# Reading an antibody interface with a PqqD family chaperone

The target is an HPr-rel-A system PqqD family peptide chaperone from Comamonadaceae, or possibly one domain of it. The site addressed by our binder, an antibody Fv, spans helices, strands and nearby loops.

Target sequence: MAWQLNELASLHWRCWSGEWAVFDVGSGQTHQMDTFTATTLMMLEAGPQDLPALGAQVADELQLPNNAELSSVLINTLEQLVSVGLIESTAP

Starting design: VH: QVQLVQSGAEVKKPGASVKVSCKASGYTSILDALHWVRQAPGQGLEWMGYIYPKLGNTKYNEKFRGKATMTSDTSASTAYMELSSLRSDDTAVYYCARYEIETDTLGYWGQGTTVTVSS VL: DIVMTQSPSTLSASVGDRVTITCKASQDVSLFVAWYQQKPGKAPKLLISDTDILESGVPSRFSGSGSGTEFTLTISSLQPDDFATYFCQQSFKMRWTFGQGTKLEIK

The two are predicted to dock like this:
Amino acid sequence: MAWQLNELASLHWRCWSGEWAVFDVGSGQTHQMDTFTATTLMMLEAGPQDLPALGAQVADELQLPNNAELSSVLINTLEQLVSVGLIESTAP
Amino acid sequence: QVQLVQSGAEVKKPGASVKVSCKASGYTSILDALHWVRQAPGQGLEWMGYIYPKLGNTKYNEKFRGKATMTSDTSASTAYMELSSLRSDDTAVYYCARYEIETDTLGYWGQGTTVTVSS
Amino acid sequence: DIVMTQSPSTLSASVGDRVTITCKASQDVSLFVAWYQQKPGKAPKLLISDTDILESGVPSRFSGSGSGTEFTLTISSLQPDDFATYFCQQSFKMRWTFGQGTKLEIK
Repeated sequence: MAWQLNELASLHWRCWSGEWAVFDVGSGQTHQMDTFTATTLMMLEAGPQDLPALGAQVADELQLPNNAELSSVLINTLEQLVSVGLIESTAP
Repeated sequence: QVQLVQSGAEVKKPGASVKVSCKASGYTSILDALHWVRQAPGQGLEWMGYIYPKLGNTKYNEKFRGKATMTSDTSASTAYMELSSLRSDDTAVYYCARYEIETDTLGYWGQGTTVTVSS
Repeated sequence: DIVMTQSPSTLSASVGDRVTITCKASQDVSLFVAWYQQKPGKAPKLLISDTDILESGVPSRFSGSGSGTEFTLTISSLQPDDFATYFCQQSFKMRWTFGQGTKLEIK
């Protein structure tokens, strides 16, 4: 299973004091998020990825251990991003 | 400090190819993107596309699909743009510029690479 | 593509003058417009982002305004260093587009 940016999404990012906001032209909505969630979404903006690849890249970028705890947090993050319409899953 | 240093001027004949390099200092993020912009003599600026150098992901202005190929070598901290099947109307200055995600702007520019295509 | 149309194409002015350069977008681009300055033989330099946010190190005599489809760059009192070509650029949608440029010349 892989995830990708929603086809209609077009993102504009702003950052202050470790907080992120993204304006999505496609939905007209603004989303506020932490750095972990923002990093995850930015990597999916660069291209579709499966969970192992995304976990490795997020762990490397944020200097985190790539372990089961990271994978669990990442799954929850991806579910949240799907729920607000910023990303979608793809079938193998 | 971000610095972008591009390869030197090139003179080519029609039908040849050219590969322009852009070496960046100070970037280590997987999320850094480099954009390519051209400027024909006496003309304005034209966006060509971008690459995420550490990921290899690209997006092209459709006008340049098939003409331009953007690649990168992360071990050398260098991005490349290759132009194929050169024509005289490909004569331009080619800039690389670093994307500033916080503002959606090109805040840091290379010095430009002049490519001249003449018979 | 979103077309960015600048006016005037060329502007003659004297040191100390107040000048205004206008950029019109072919569709609503919200506030996602930047302004660049370019001197002969040099790369463009970012002046203003998000319509009116002055970049660090840019003199306060530069200002921007606008929204939607009409945007302006204003220089309140021209200095000799300000004679250059100015470009607006929309960043609302990929494929990014630039205005055709406004050449600011000494009168």

The helical side of the site offers the hydrophobic M42 and M43 and the acidic E45, D60 and E61. The strands offer the rings of H12, W13, W20 and F23, along with the positively charged R14.

Antibody residues carry H: for the heavy chain or L: for the light chain, and residues without a prefix belong to the target. Numbering is sequential along each chain. Every structure and every effect on binding here is computed, not measured. Each round makes one or more swaps in the incumbent, the best design so far, and is judged against it.

## The heavy-chain loops and their surroundings

Round 1. What do H:I30→L and H:K54→R do together?

Result: The variant is expected to be a stronger binder and becomes the incumbent. H:K54 has no steady partner, whereas arginine forms a salt bridge with D60. Leucine at H:30 keeps the packing against M43 and Q57 and the backbone hydrogen bond to E61, while trading packing on E61 for D60. The new charge pair plausibly helps, but neither swap can be credited alone.

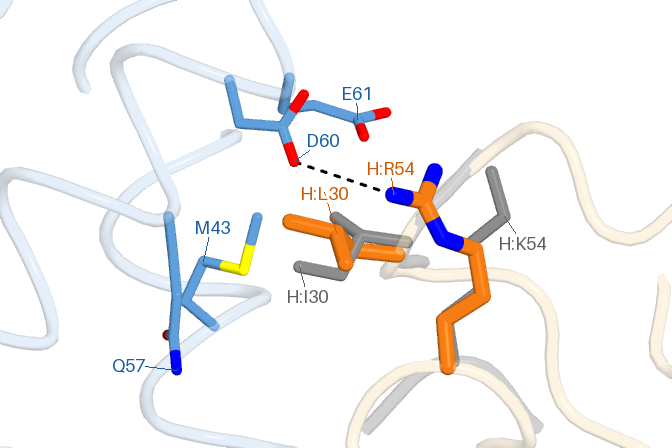
H:I30→L and H:K54→R beside M43, Q57, D60 and E61, with old side chains gray, new ones orange and target residues blue. Only one of the repeated predictions is pictured each time, with dashes for its possible hydrogen bonds; the text follows the consensus of the predictions, so the two can differ.

Round 2. How does H:R54→E fare alongside H:T103→V?

Result: The pair is predicted to be severely damaging. No reliable binding arrangement emerges. Glutamate would put a negative charge where arginine pairs with D60, so repulsion is a reasonable suspect. H:T103 only grazes W13 and R14, but its replacement may also contribute.

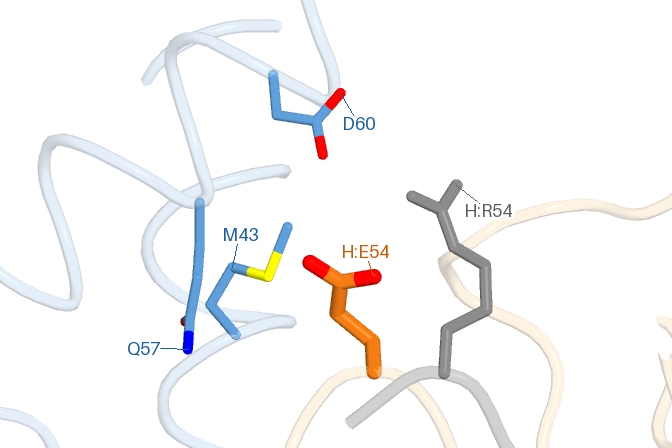
H:R54→E overlaid on the incumbent's pose, near M43, Q57 and D60.

Round 3. What happens with H:Y52→W?

Result: A much weaker binder is expected. Tyrosine rests against A46, and with tryptophan the complex can no longer be modelled with confidence. The double ring may be too bulky for this spot.

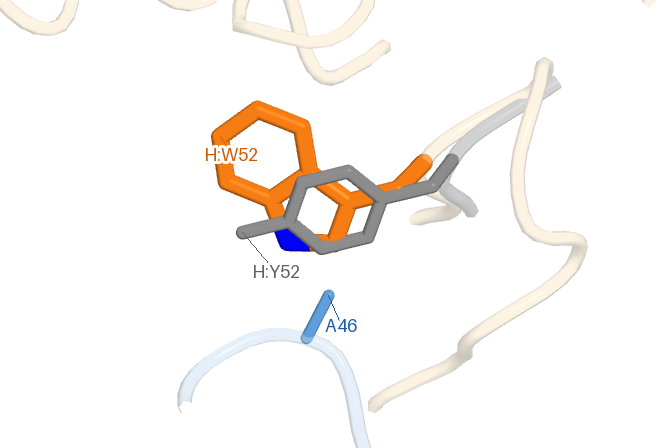
H:Y52→W laid onto the incumbent's pose beside A46.

Round 4. How does the interface respond to H:S29→Y?

Result: This swap is predicted to be damaging. Serine hydrogen-bonds to E61, which tyrosine merely brushes, and neighbouring H:L30 loses its packing against Q57 and D60. Tyrosine also has a hydroxyl, but probably holds it too far from the backbone to do the same job.

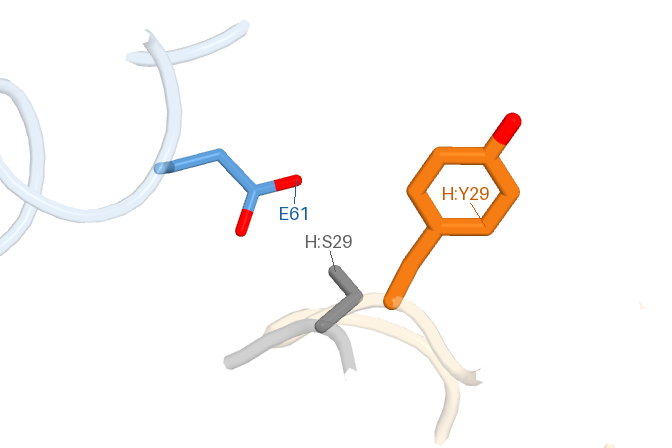
H:S29→Y next to E61.

Round 5. What does H:R54→H change?

Result: The design is expected to bind far more weakly. Arginine's salt bridge with D60 gives way to an uncertain pose. Histidine is shorter and mostly neutral. Since the starting lysine supports a pose without a steady bridge, positive charge near this acidic patch may matter beyond the direct contact.

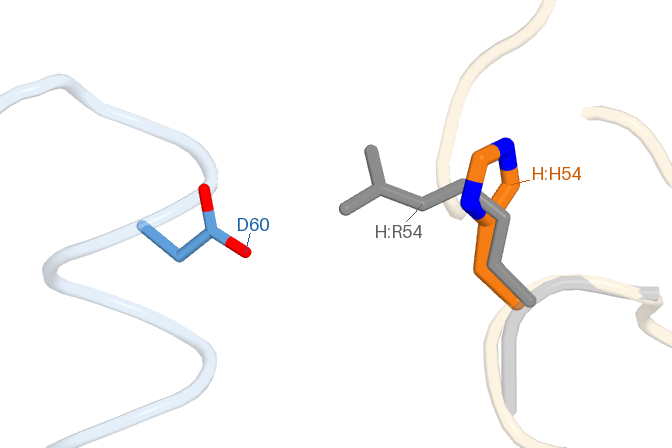
H:R54→H superimposed on the incumbent's pose, with D60.

Round 6. Where does H:L30→S lead?

Result: It is expected to give a weaker binder. Leucine lies against M43, Q57 and D60 and makes a backbone hydrogen bond to E61, while serine only skims M43 and E61. A small polar side chain seems unable to cover this stretch of helix surface.

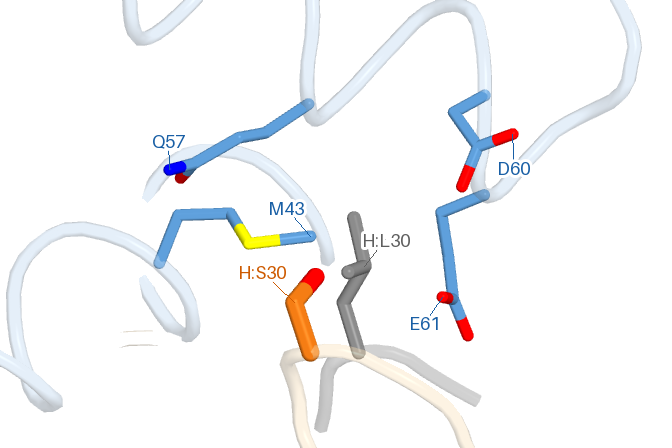
H:L30→S among M43, Q57, D60 and E61.

Round 7. What comes of combining H:T103→S with L:D50→T?

Result: Heavy damage to binding is predicted. The antibody has no dependable placement. L:D50 forms a salt bridge with R14 that neutral threonine cannot make, which looks more serious than altering the glancing contacts of H:T103, although this round cannot separate the two.

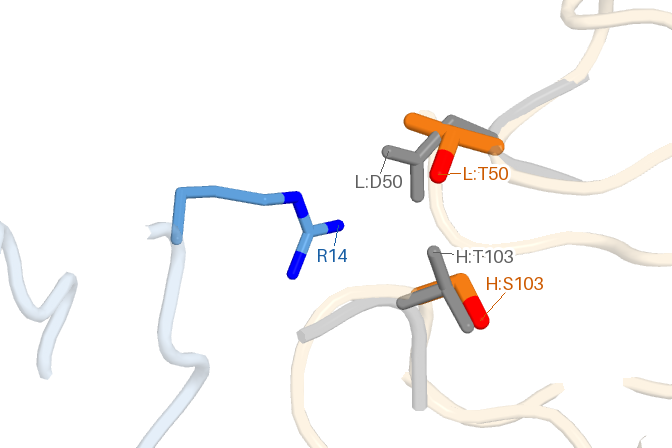
L:D50→T and H:T103→S overlaid on the incumbent's pose around R14.

Round 8. How does H:S29→I fare?

Result: This variant is expected to be a far weaker binder. Isoleucine has no hydroxyl to replace serine's hydrogen bond to E61, and no convincing pose remains. Taken with the tyrosine variant, this suggests that H:29 needs to be both small and polar.

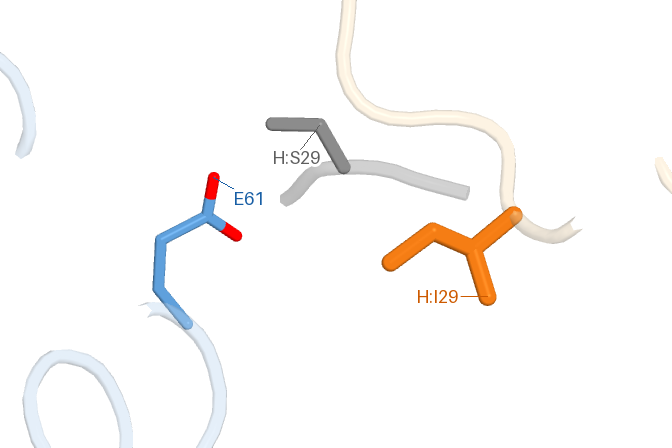
H:S29→I laid onto the incumbent's pose beside E61.

Round 9. What is the effect of H:Y52→F?

Result: The swap is predicted to be tolerated, with about the same binding, and the incumbent keeps its tyrosine. Phenylalanine sits against A46 just as tyrosine does. The hydroxyl appears dispensable, and the contrast with tryptophan points to ring size and shape as what matters.

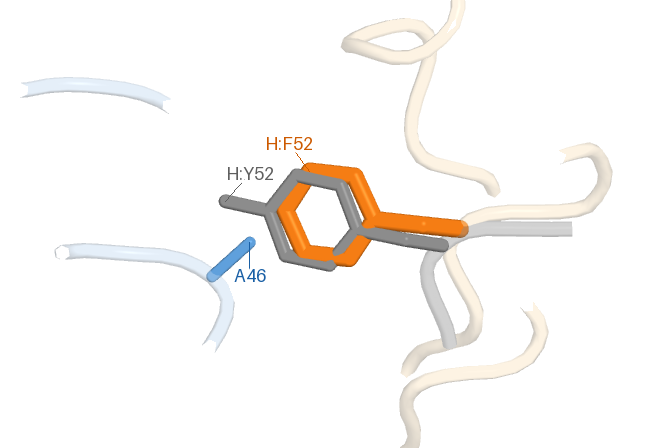
H:Y52→F next to A46.

Round 10. What follows from H:L55→S?

Result: The prediction is for a much weaker binder. Leucine leans on Q57, and with serine the docking becomes uncertain. Although glutamine ends in a polar group, its carbon stem offers a packing surface that serine is probably too short to reach.

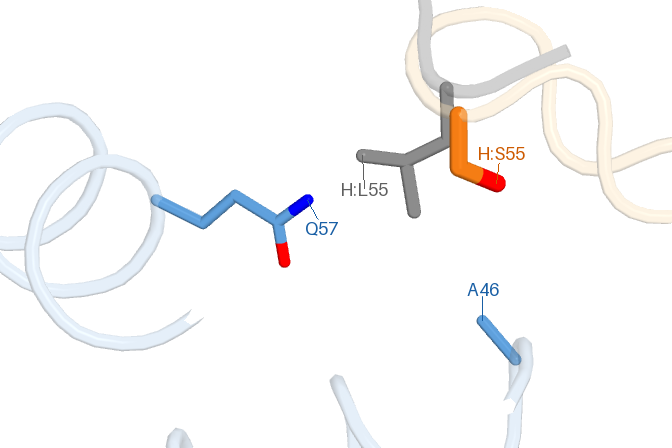
H:L55→S superimposed on the incumbent's pose, with A46 and Q57.

## The hydrophobic patches at F23 and M42

Round 11. What does L:S30→L do?

Result: It is predicted to be advantageous and is carried into the new incumbent. Serine makes no lasting contact, whereas leucine reaches F23, which L:F32 also touches. Covering more of that nonpolar ring is the likely benefit.

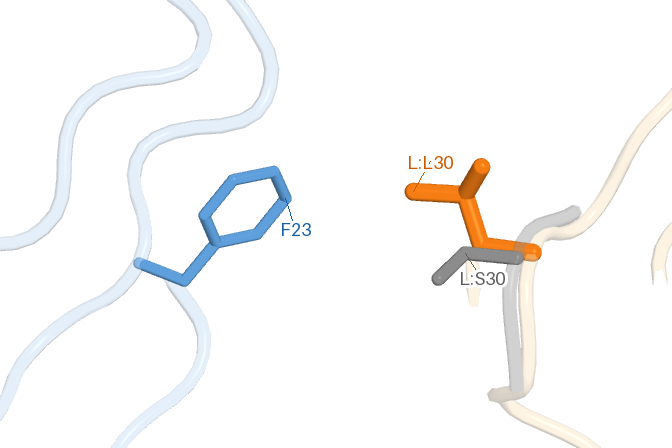
L:S30→L beside F23.

Round 12. How does the design take H:L31→P?

Result: The swap is predicted to be highly damaging. Leucine nestles against M42, M43 and E61, while the proline variant has no trustworthy pose. Proline offers less reach and restricts the backbone, so lost packing and a distorted loop are both possible causes.

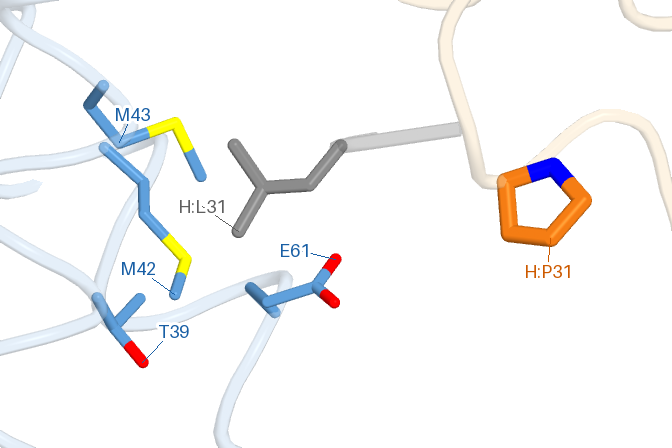
H:L31→P overlaid on the incumbent's pose, with T39, M42, M43 and E61.

Round 13. And what about L:F32→P?

Result: A far weaker binder is expected. Phenylalanine contacts the rings of H12 and F23, and with proline the complex is poorly defined. From this swap alone, either the missing ring or the constrained backbone could be responsible.

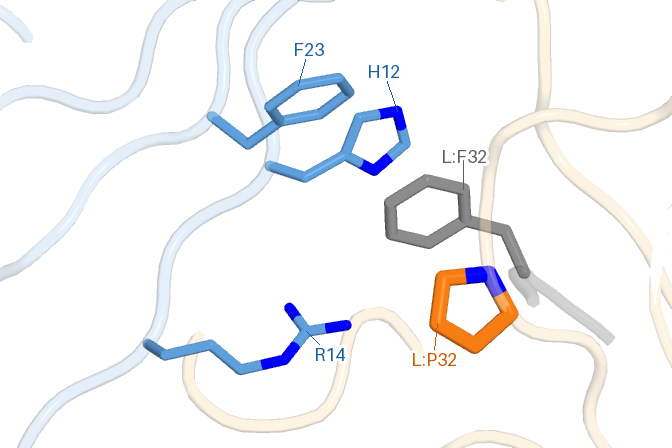
L:F32→P laid onto the incumbent's pose near H12, R14 and F23.

Round 14. What does L:F32→A do at the same position?

Result: This too is predicted to be severely damaging. Alanine is much easier on a backbone than proline, yet again no reliable pose appears. The shared loss is the large side chain against H12 and F23, which suggests that this packing anchors the light chain.

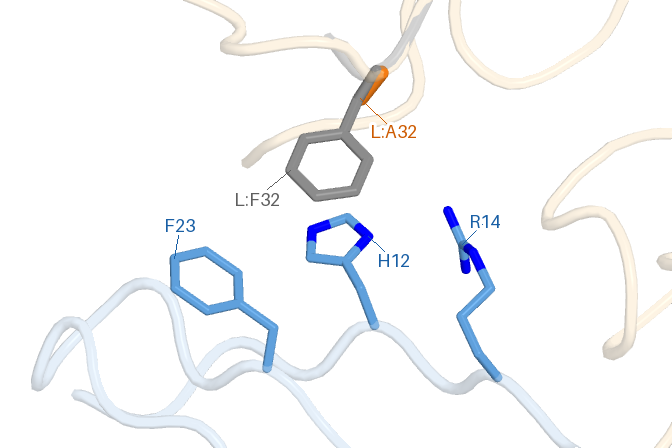
L:F32→A superimposed on the incumbent's pose, with H12, R14 and F23.

## Around the charges at R14, E45 and D60

Round 15. How do H:L30→Y and H:D104→N work together?

Result: The variant is expected to be a weaker binder. Tyrosine retains leucine's contacts and adds a hydrogen bond to D60. Asparagine still touches H12 but loses aspartate's hydrogen bond to it and the salt bridge with R14. Those losses may outweigh the added bond, though tyrosine could carry a cost of its own.

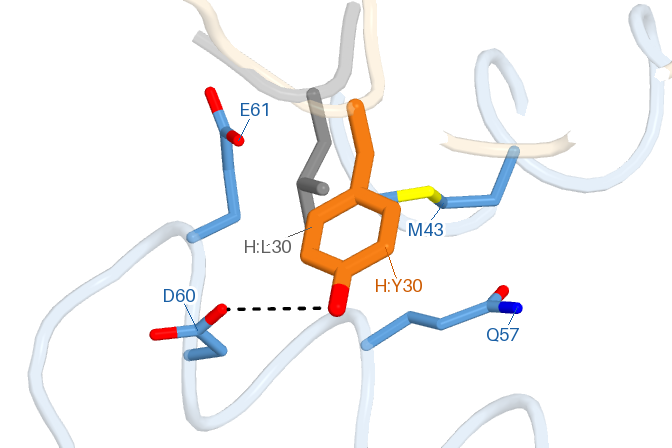
H:L30→Y among M43, Q57, D60 and E61.

Round 16. What happens with L:M94→K?

Result: A stronger binder is expected, and it takes over as the incumbent. Methionine has no consistent partner, while lysine forms a salt bridge with E45 and a hydrogen bond to the backbone of the target's L11. Both side chains are long and flexible, so the charged tip probably makes the difference.

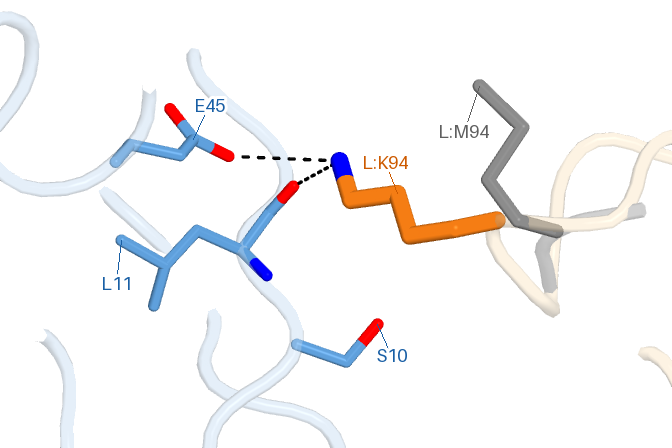
L:M94→K with the target's S10, L11 and E45.

Round 17. What comes of pairing H:I101→E with L:D50→W?

Result: The combination is predicted to be very damaging. Glutamate keeps isoleucine's contacts with W13 and M42 and adds W20, but places a charge in largely nonpolar surroundings. Tryptophan lies against H12 and R14 in place of the L:D50 salt bridge.

Elsewhere, H:D104 loses its own bridge to R14 and H:L55 leaves Q57, while R14 gains hydrogen bonds with L:S49 and the backbone of H:T103. Burying a charge and losing charge pairs probably cost more than the new contacts return, but the blame cannot be divided between the swaps.

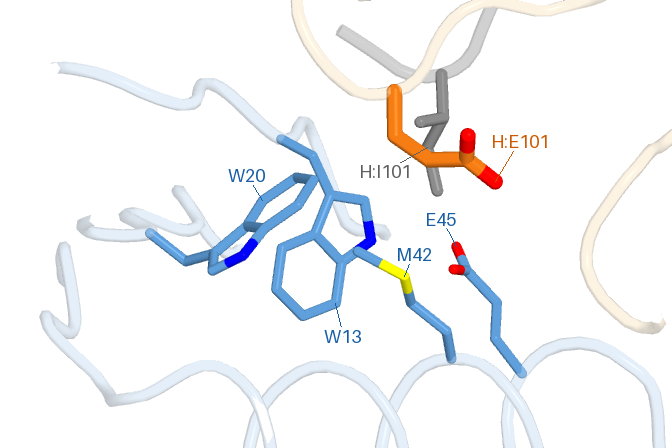
H:I101→E with W13, W20, M42 and E45.

Round 18. What is the effect of H:L30→G?

Result: Binding is expected to be weaker. Glycine preserves the backbone hydrogen bond to E61 but has no side chain to set against M43, Q57 and D60. Like the serine variant, it suggests that packing matters at this position.

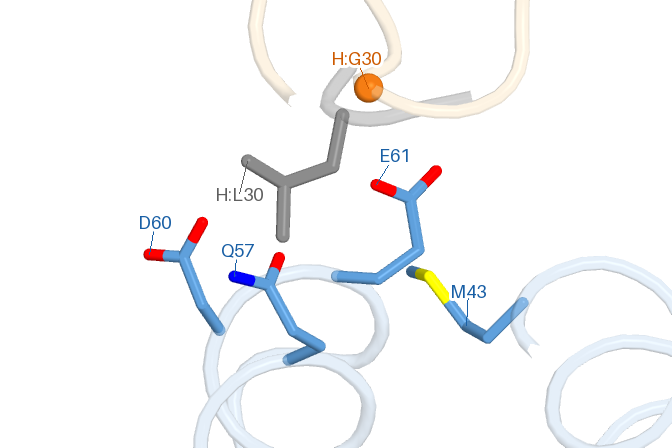
H:L30→G beside M43, Q57, D60 and E61.

## The whole interface

The best design overall is the incumbent from round 16, carrying H:I30→L, H:K54→R, L:S30→L and L:M94→K. It is expected to be a much stronger binder than the starting design.

Final design: VH: QVQLVQSGAEVKKPGASVKVSCKASGYTSLLDALHWVRQAPGQGLEWMGYIYPRLGNTKYNEKFRGKATMTSDTSASTAYMELSSLRSDDTAVYYCARYEIETDTLGYWGQGTTVTVSS VL: DIVMTQSPSTLSASVGDRVTITCKASQDVLLFVAWYQQKPGKAPKLLISDTDILESGVPSRFSGSGSGTEFTLTISSLQPDDFATYFCQQSFKKRWTFGQGTKLEIK

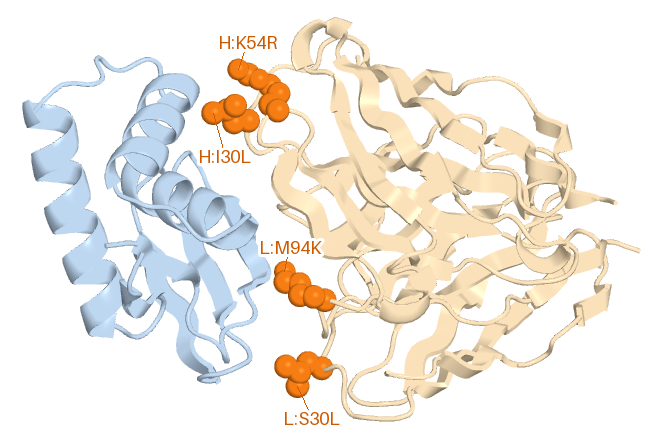
The final complex, with the target pale blue, the antibody pale orange and side chains that differ from the start as orange spheres.

Along the helices, the predictions favor leucines at H:30, H:31 and H:55 to cover M42, M43 and Q57. Around them belong a small hydrogen-bond donor at H:29 for E61, arginine at H:54 for D60, and tyrosine or phenylalanine at H:52 against A46. H:N57 also bonds to the backbone of A46, though no swap tests it.

Toward the strands, they favor an aromatic ring at L:32 against H12 and F23, leucine at L:30 on F23, and lysine at L:94 reaching E45 and the target's L11 backbone. Acidic residues at L:50 and H:104 for R14, and a hydrophobic one at H:101 for W13 and M42, also appear preferred, although that evidence comes only from paired swaps.

The predictions argue against shrinking the packing side chains, adding bulk at H:29, using tryptophan at H:52, putting proline at H:31 or L:32, and removing the charges that face D60 and R14.